An isoleucine on a helix of AriR, a two-component-system connector protein from Gammaproteobacteria, lies at the centre of the site addressed here by an antibody Fv. All structures and outcomes below are computed, and none has been confirmed by experiment.

Target sequence: MMVKMMNTAITQQPDIYSALPDHVLSDYFRHAGDALAEEAMVLGAAIRHILIKGEHINNKNIILSLIQTLEVTDDIVHADVIRKTLEIVVGHTIDDI

Starting design: VH: QVQLQESGPGLVKPSETLSLTCTVSGFSITSGLLHWVRQAPGKGLEWLGVIYGRVPLSYNTPFTSRLTISVDTSKNQFSLKLSSVTAADTAVYYCARSEGFSIDHWGQGTLVTVSS VL: EIVLTQSPDFQSVTPKEKVTITCRASQSVDNHLHWYQQKPDQSPKLLIKKASKLLSGIPSRFSGSGSGTDFTLTINSLEAEDAATYYCQQFDGDPGTFGQGTKLEIK

A model of the two together, with the target as the first chain:
């Protein structure tokens, strides 16, 4: 029920993306719209998880949170959404070596 | 199947840089969490850092200024460099892999001695 | 940093008896607490992940319990081969940390 509300109008309101310091990453999700709607929901959940823990929101903490979620996810389809979200965040992370 | 093997010099002089390489087989180096862990003789396990998909996610706090973890995807290897070593850095160094945060694959470990 | 404190540091144990090792976290790690066994001159071996999930190939005499801050590893009927050092580990908080270890020796 509530999962269906993860469209751009409800769960992608500015407070989730305004919490992201990475403007390129937030703009990427904003401009993708429905094409990344499920990935945006996963990203929003990761941001909320970081905030509840009282930690700083940055791409490294988002990657850590997504991996924690993936570890406990049994649904194959949902796990693939998390992996896609991970690939996007990793690709936007400046600290690549 | 999944295997990790540490390599590098067993003896390093104080103030120099400790450099180790982990060669990985049985999986792509970009598909999991890659760790370095060490253990001083007679002491416990000490986590050093972790990398995912070439991104250094975290270094343990005492090491943030001295430690670099890097990846060479063409050789399926990742490396550790620890600068300005002292005798306190003498330890067995393990490379390791995990899919989540429980570390299920460990290398054999390699002893590095920092001789004063 | 999340500090993991194990108890006891050392225990001399009798075969066939029940052994209990505890791990206390300085703040909640939910169930993201893992247990390792390390025998002399060997790499650590994962025994239990997520507090209570026993890995395939690990004898059923090993079990884990707990959540939040207090965790327990139990060896229900100790065997001589269980003489080793045991570590708890978390990576719920950054950085990941290990407990200081609990060494079990046979009497």
């Amino acid at each position: 029920m509530m999962v269906k509300m993860m469209n751009t109008a409800i769960t992608q309101q500015p407070d989730i993306y305004s919490a992201l310091p990475d403007h390129v990453l937030s703009d990427y999700f904003r401009h993708a719209g429905d094409a990344l709607a499920e990935e945006a929901m996963v990203l929003g959940a990761a941001i909320r998880h970081i905030l509840i823990k009282g930690e700083h929101i940055n791409n490294k903490n988002i990657i850590l949170s997504l991996i924690q979620t993936l570890e406990v996810t049994d649904d194959i389809v949902h796990a693939d959404v998390i992996r896609k979200t991970l690939e996007i965040v990793v690709g936007h992370t400046i600290d690549d070596i | 199947q999944v295997q990790l093997q540490e390599s590098g010099p067993g003896l390093v002089k104080p103030s120099e840089t400790l450099s180790l390489t982990c060669t990985v087989s049985g999986f792509s180096i970009t598909s999991g969490l890659l760790h370095w862990v060490r253990q001083a003789p007679g002491k416990g396990l000490e986590w050093l850092g972790v990398i995912y998909g070439r991104v250094p996610l975290s270094y343990n706090t005492p090491f943030t200024s001295r430690l670099t973890i890097s990846v060479d995807t063409s050789k399926n290897q990742f490396s550790l460099k620890l600068s300005s070593v002292t005798a306190a850095d003498t330890a067995v160094y393990y490379c390791a892999r995990s899919e989540g945060f429980s570390i299920d694959h460990w290398g054999q470990g390699t002893l590095v001695t920092v001789s004063s | 940093e999340i500090v993991l404190t194990q108890s006891p540091d050392f225990q001399s144990v009798t075969p066939k008896e029940k052994v209990t090792i505890t791990c206390r976290a300085s703040q909640s790690v939910d169930n993201h607490l893992h247990w390792y066994q390390q025998k002399p001159d060997q790499s650590p071996k994962l025994l239990i992940k997520k507090a209570s999930k026993l890995l395939s190939g690990i004898p059923s005499r090993f079990s884990g319990s707990g959540s939040g801050t207090d965790f327990t590893l139990t060896i229900n009927s100790l065997e001589a081969e269980d003489a080793a050092t045991y570590y708890c580990q978390q990576f719920d908080g950054d950085p990941g940390t290990f407990g200081q270890g609990t060494k079990l020796e046979i009497k």

Binder residues carry HC for heavy chain or LC for light chain, and unprefixed residues belong to the target. Numbering runs sequentially along each chain, without an antibody scheme.

That isoleucine, I67, initially meets HC L33, HC Y52 and HC F101. Nearby, HC L57 rests against I63 and L64, while the backbone of CDR-L3 hydrogen-bonds to K53 and Q68. Each candidate is compared with the parent sequence, the best design up to that point.

## Candidate 1

Is the HC L33F/V55I variant predicted to bind the target more strongly?

Prediction: No, it appears to bind far more weakly. In the parent sequence, HC L33 of CDR-H1 lies against I67 and HC V55 of CDR-H2 against T93. Larger side chains may crowd these spots, but the variant has no reliable pose to show which substitution matters. Neither is kept.

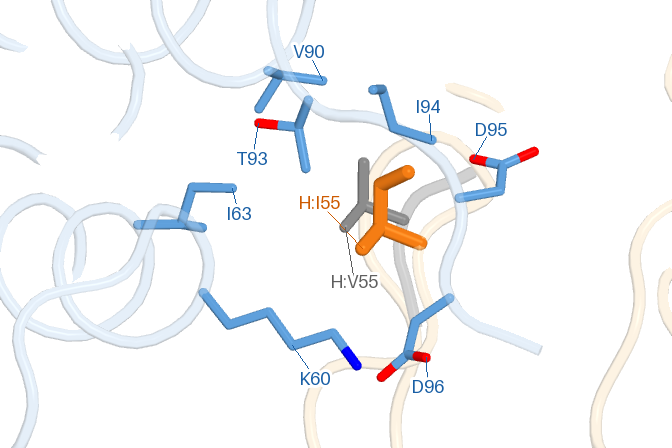
HC V55I near K60, V90 and T93, with the old side chain gray, the new one orange and target residues blue. Throughout, dashed lines are the polar contacts of just the one model drawn; a bond that most other predictions lack is treated as absent in the text.

## Candidate 2

Is HC F101L/LC D92N deleterious to binding?

Prediction: No, it is about neutral. In CDR-H3, leucine keeps the phenylalanine's packing with I67 and Q68 and the backbone hydrogen bond to E71, but loses L64. In CDR-L3, asparagine gives up the salt bridge to K53 while preserving the backbone bonds, suggesting that the charge is dispensable. The parent sequence stays.

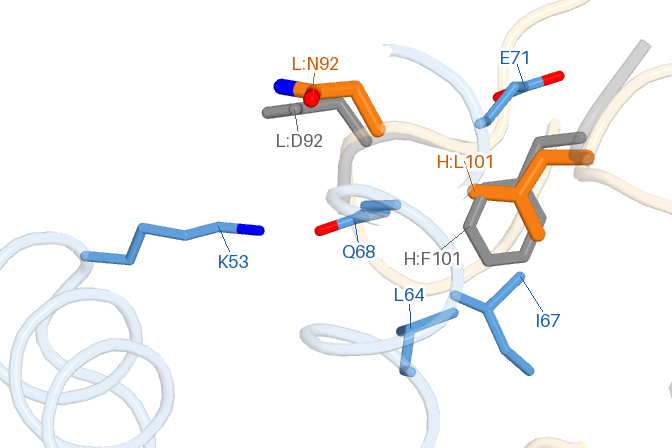
HC F101L/LC D92N with K53, L64, I67, Q68 and E71.

## Candidate 3

What does HC G100N mean for target engagement?

Prediction: Probably weaker engagement. This CDR-H3 glycine only grazes I67 and E71. A polar amide may be a poor neighbour for the isoleucine, though the variant cannot be placed confidently enough to tell. It is set aside.

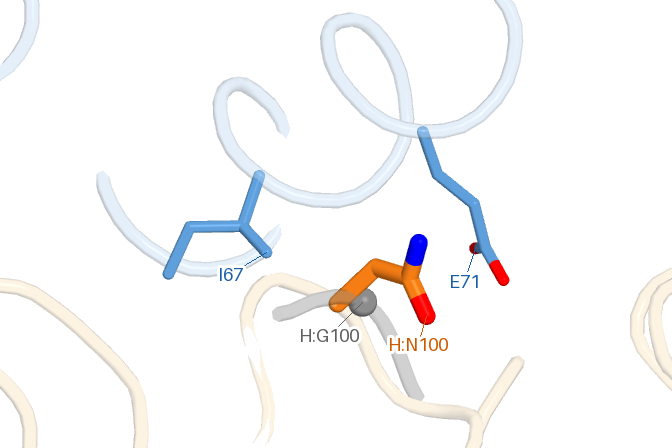
HC G100N beside I67 and E71.

## Candidate 4

Is binding preserved, improved or reduced following HC Y52W/F101Y?

Prediction: Reduced. HC Y52 in CDR-H2 covers the hydrophobic I67, L86 and V90, and HC F101 lies along L64, I67 and Q68. A wider ring or an added hydroxyl could disturb that fit, but the new geometry is too uncertain to say. Both substitutions are dropped.

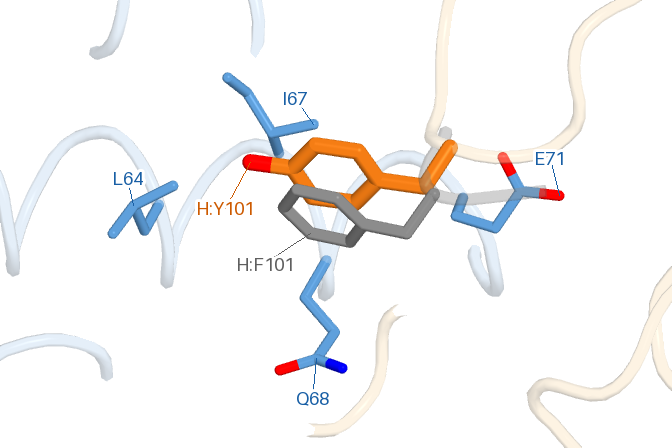
HC F101Y with L64, I67, Q68 and E71.

## Candidate 5

If I introduce HC L33I/L57G, does binding go down?

Prediction: Yes, it drops sharply. Glycine removes the CDR-H2 side chain that covers I63 and L64, while isoleucine changes the branching next to I67. Lost hydrophobic packing is a plausible cause, although no trustworthy pose emerges and the effects cannot be separated. The parent sequence stays.

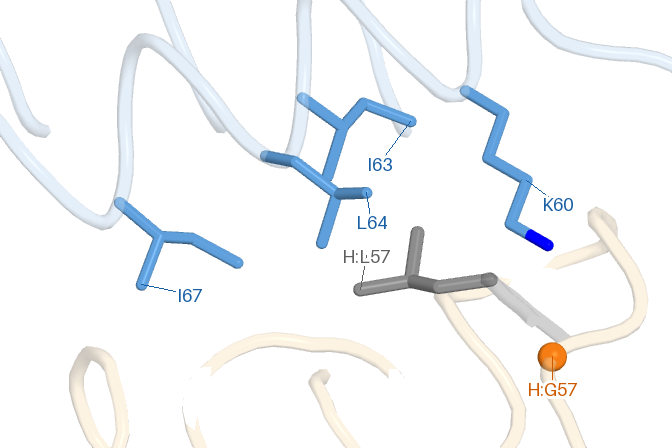
HC L57G with K60, I63, L64 and I67.

## Candidate 6

How does HC R54Y alter the interaction with the target?

Prediction: It leaves the interaction essentially unaltered. The CDR-H2 arginine only brushes D95, and tyrosine makes similarly faint contact with V90. Neither seems to contribute much in this setting, and arginine stays.

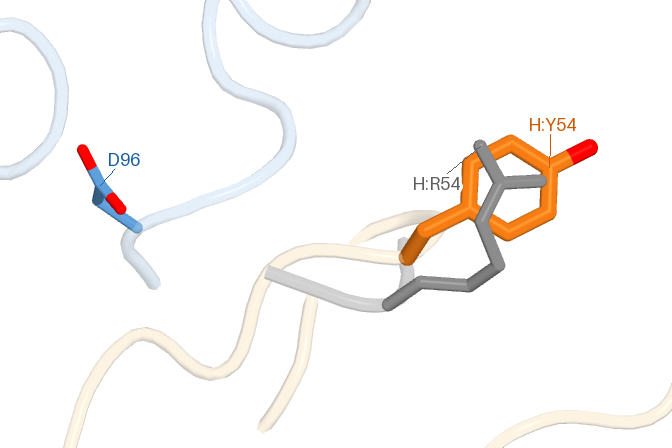
HC R54Y shown with D96.

## Candidate 7

Is the HC G100L/LC K50H variant predicted to bind more strongly?

Prediction: Yes, it appears to bind more strongly. Where glycine hardly reaches the helix, leucine sits against L70 and E71. In CDR-L2, histidine replaces the lysine's glancing contact with packing and a hydrogen bond to E71. HC F101 also gains packing with E71, and LC H32 with V72, though HC L57 loses L64.

A closer fit around E71 probably explains the gain, and either substitution may contribute. This becomes the parent sequence.

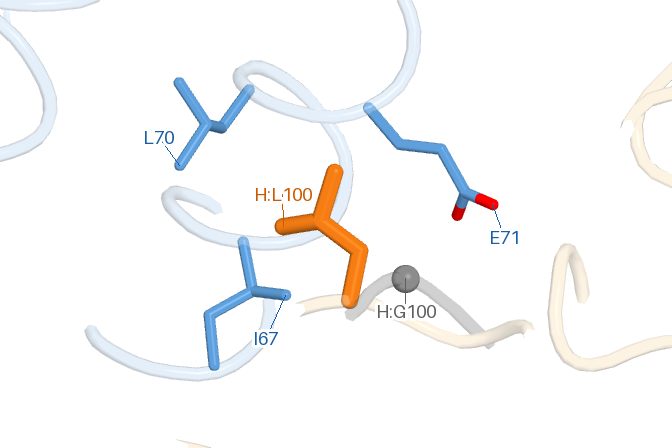
HC G100L with I67, L70 and E71.

## Candidate 8

Is HC F101L deleterious to binding in this background?

Prediction: No, it is roughly neutral. Leucine again loses L64 but holds I67, Q68 and E71, so a smaller hydrophobic side chain seems sufficient here. Phenylalanine is retained.

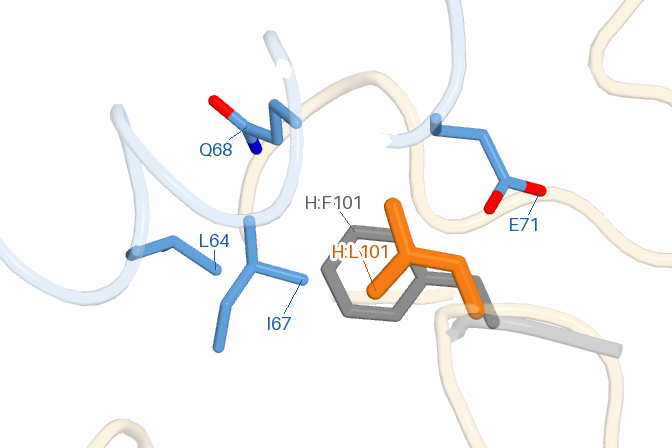
HC F101L with L64, I67, Q68 and E71.

## Candidate 9

What is the consequence of HC R54K/F101L for target engagement?

Prediction: Probably no change. In the current parent sequence, HC R54 lies against D95 and forms a salt bridge with it, whereas lysine only skims D95 and D96. HC L101 loses L64 and adds a backbone hydrogen bond to E71. Since HC F101L alone is neutral, the bridge appears to add little. Neither substitution is kept.

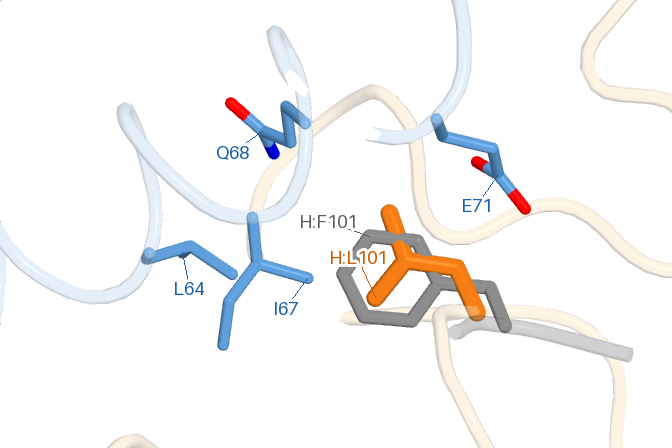
HC F101L alongside L64, I67, Q68 and E71.

## Candidate 10

Is binding preserved, improved or reduced following HC G53Y/R54K?

Prediction: Preserved. Despite its size, tyrosine in CDR-H2 touches V90 as lightly as glycine does, and lysine again forfeits the D95 bridge. Elsewhere, gains such as HC L57 on L64 and HC L100 on I67 may offset HC V55 leaving K60 and I63. The parent sequence is unchanged.

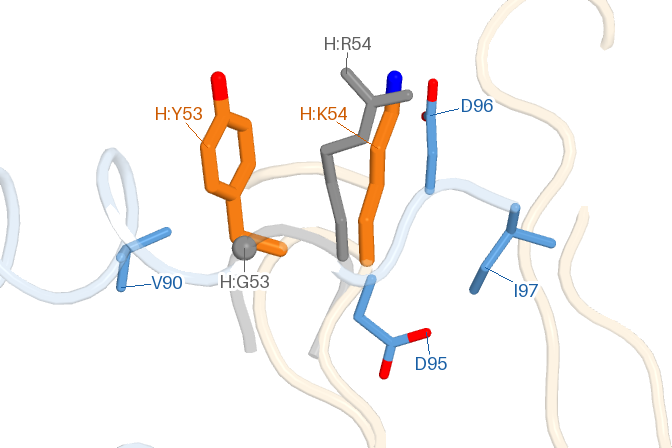
HC G53Y/R54K with V90, D95, D96 and I97.

## Candidate 11

If I introduce LC D92G, does binding go down?

Prediction: No, it goes up. The hydrogen bond to Q68 comes from the binder's backbone and survives removal of the side chain. Packing shifts elsewhere: HC L57 gains L64, HC L100 gains I67 and LC H32 gains Q68, while HC Y52 loses I63 and I67, and HC V55 loses I63.

Glycine's flexibility may let the loops settle better, although its own contact does not explain the gain. The substitution is carried forward.

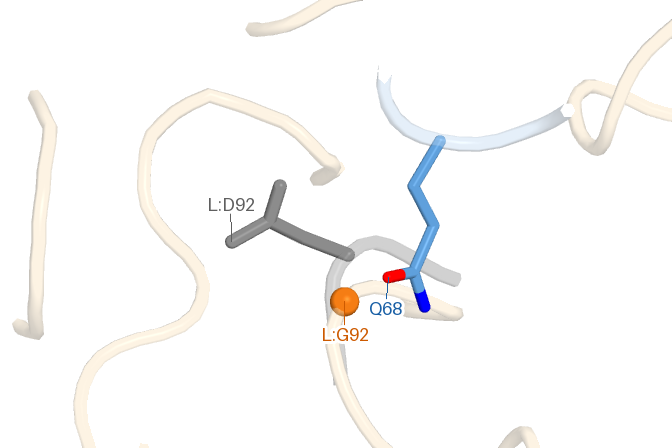
LC D92G beside Q68.

## Candidate 12

How does HC L57M/LC H34F alter the interaction with the target?

Prediction: The interaction is greatly diminished. Methionine covers K60, I63 and L64 just as leucine does. In CDR-L1, phenylalanine presses against E71, which the histidine scarcely reaches. Meanwhile HC F101 and LC H32 lose their packing with E71, and LC H32 also loses its hydrogen bond.

A nonpolar ring may be displacing better partners for the glutamate, but a cost from methionine cannot be excluded. Both are dropped.

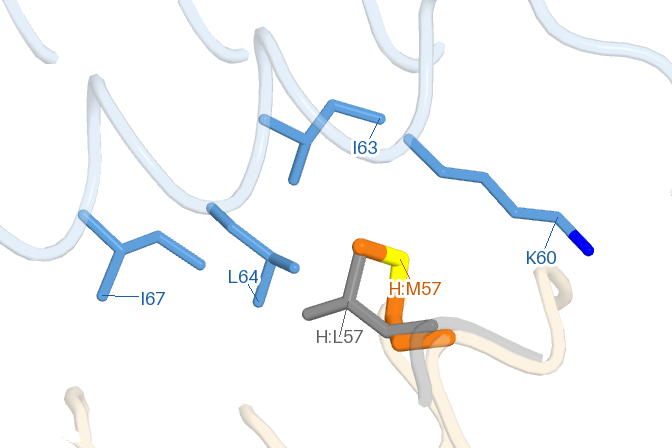
HC L57M with K60, I63, L64 and I67.

## Candidate 13

Is the LC H32Y variant predicted to bind more strongly?

Prediction: No, it appears to bind more weakly. This CDR-L1 histidine lies against Q68 and E71 and hydrogen-bonds to E71. Tyrosine keeps the packing and adds V72, but bonds to the backbone of Q68 instead. The extra contact apparently fails to compensate for depriving the glutamate of a polar partner. Histidine stays.

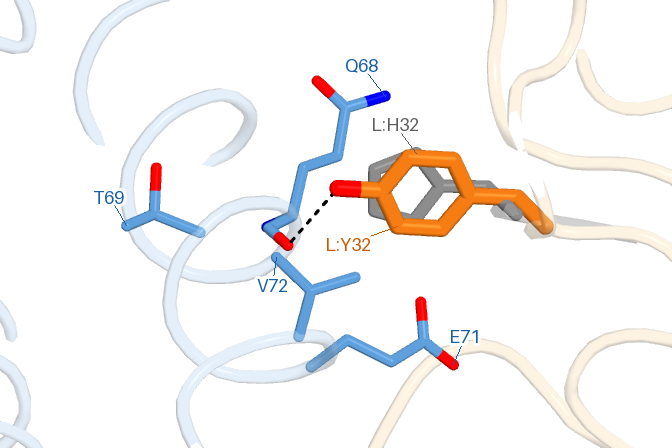
LC H32Y with Q68, T69, E71 and V72.

## Candidate 14

Is HC L100G/LC H32Y deleterious to binding?

Prediction: Yes, severely. Glycine gives up the leucine's packing with I67, L70 and E71, and tyrosine meets Q68 and V72 without holding E71. HC F101 also loses its packing there, and new hydrogen bonds from HC S102 to E71 seem unable to compensate. The drop exceeds that for LC H32Y alone, suggesting that HC L100 matters in its own right. The parent sequence stays.

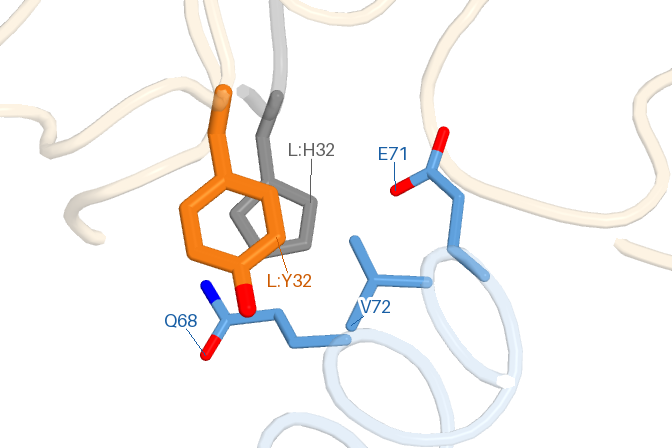
LC H32Y with Q68, E71 and V72.

## Candidate 15

What does HC E99D/LC G93K mean for target engagement?

Prediction: Probably weaker engagement. HC E99 in CDR-H3 forms a salt bridge with R83, while the shorter aspartate finds no lasting contact. In CDR-L3, a glycine that grazes Q68 becomes a lysine close to the target's positively charged K53. Lost attraction, added repulsion or both could be responsible. Neither substitution is kept.

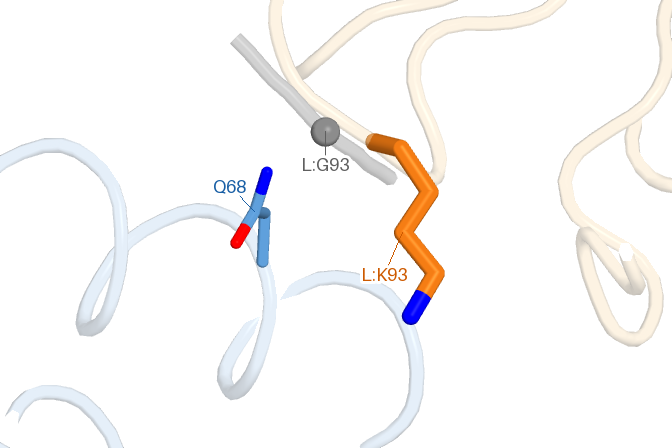
LC G93K shown with Q68.

## Candidate 16

Is binding preserved, improved or reduced following HC G53K/P56L?

Prediction: Improved. Neither original CDR-H2 residue contacts the target consistently. HC K53 now rests against V90, presumably through the hydrocarbon part of its side chain. HC L56 packs against D96 and makes backbone hydrogen bonds to K60 and D96, while HC Y52 regains I67.

Replacing proline frees a backbone NH and may let the loop adjust, but neither substitution is tested alone. Both are carried forward.

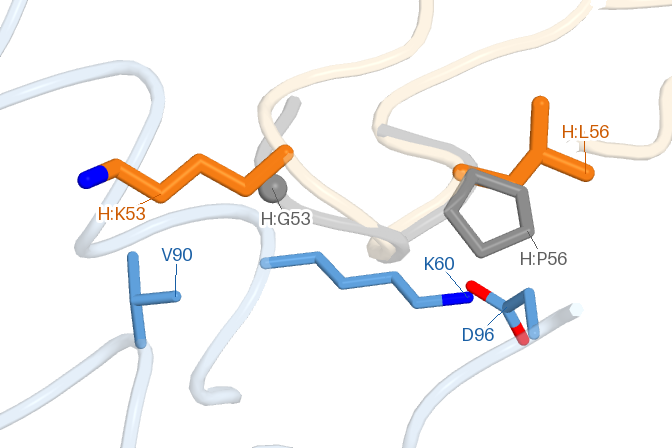
HC G53K/P56L with K60, V90 and D96.

## What the predictions favor

Candidate 16 is the best overall, combining HC G53K/P56L/G100L with LC K50H/D92G. It is predicted to bind far better than the starting design, with moderate confidence in its modelled interface.

Final design: VH: QVQLQESGPGLVKPSETLSLTCTVSGFSITSGLLHWVRQAPGKGLEWLGVIYKRVLLSYNTPFTSRLTISVDTSKNQFSLKLSSVTAADTAVYYCARSELFSIDHWGQGTLVTVSS VL: EIVLTQSPDFQSVTPKEKVTITCRASQSVDNHLHWYQQKPDQSPKLLIKHASKLLSGIPSRFSGSGSGTDFTLTINSLEAEDAATYYCQQFGGDPGTFGQGTKLEIK

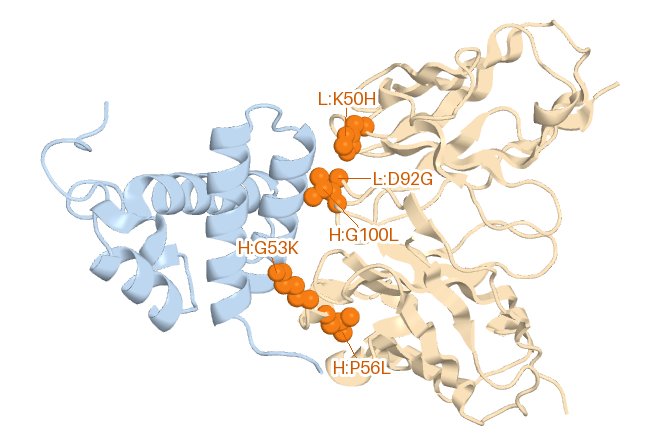
The whole final complex, with the target pale blue, the binder pale orange and side chains that differ from the start as orange spheres.

The predictions favor hydrophobic cover for I67 and its neighbours, supplied by HC L33, HC Y52, HC L57, HC L100 and either phenylalanine or leucine at HC 101. Beside that patch, E71 appears to want hydrogen-bonding partners, here LC H32 and LC H50. Backbone bonds hold the edges, where glycine is favored over aspartate at LC 92, and HC K53 with HC L56 over glycine with proline. HC 54 tolerates the alternatives tried.

The predictions argue against glycine or asparagine at HC 100 and tyrosine at LC 32. Paired substitutions add less specific warnings: avoid reshaping HC L33, stripping HC L57, enlarging HC Y52 and HC F101 together, crowding E71 with a nonpolar ring at LC 34, or shortening HC E99 while placing a positive charge near the target's K53.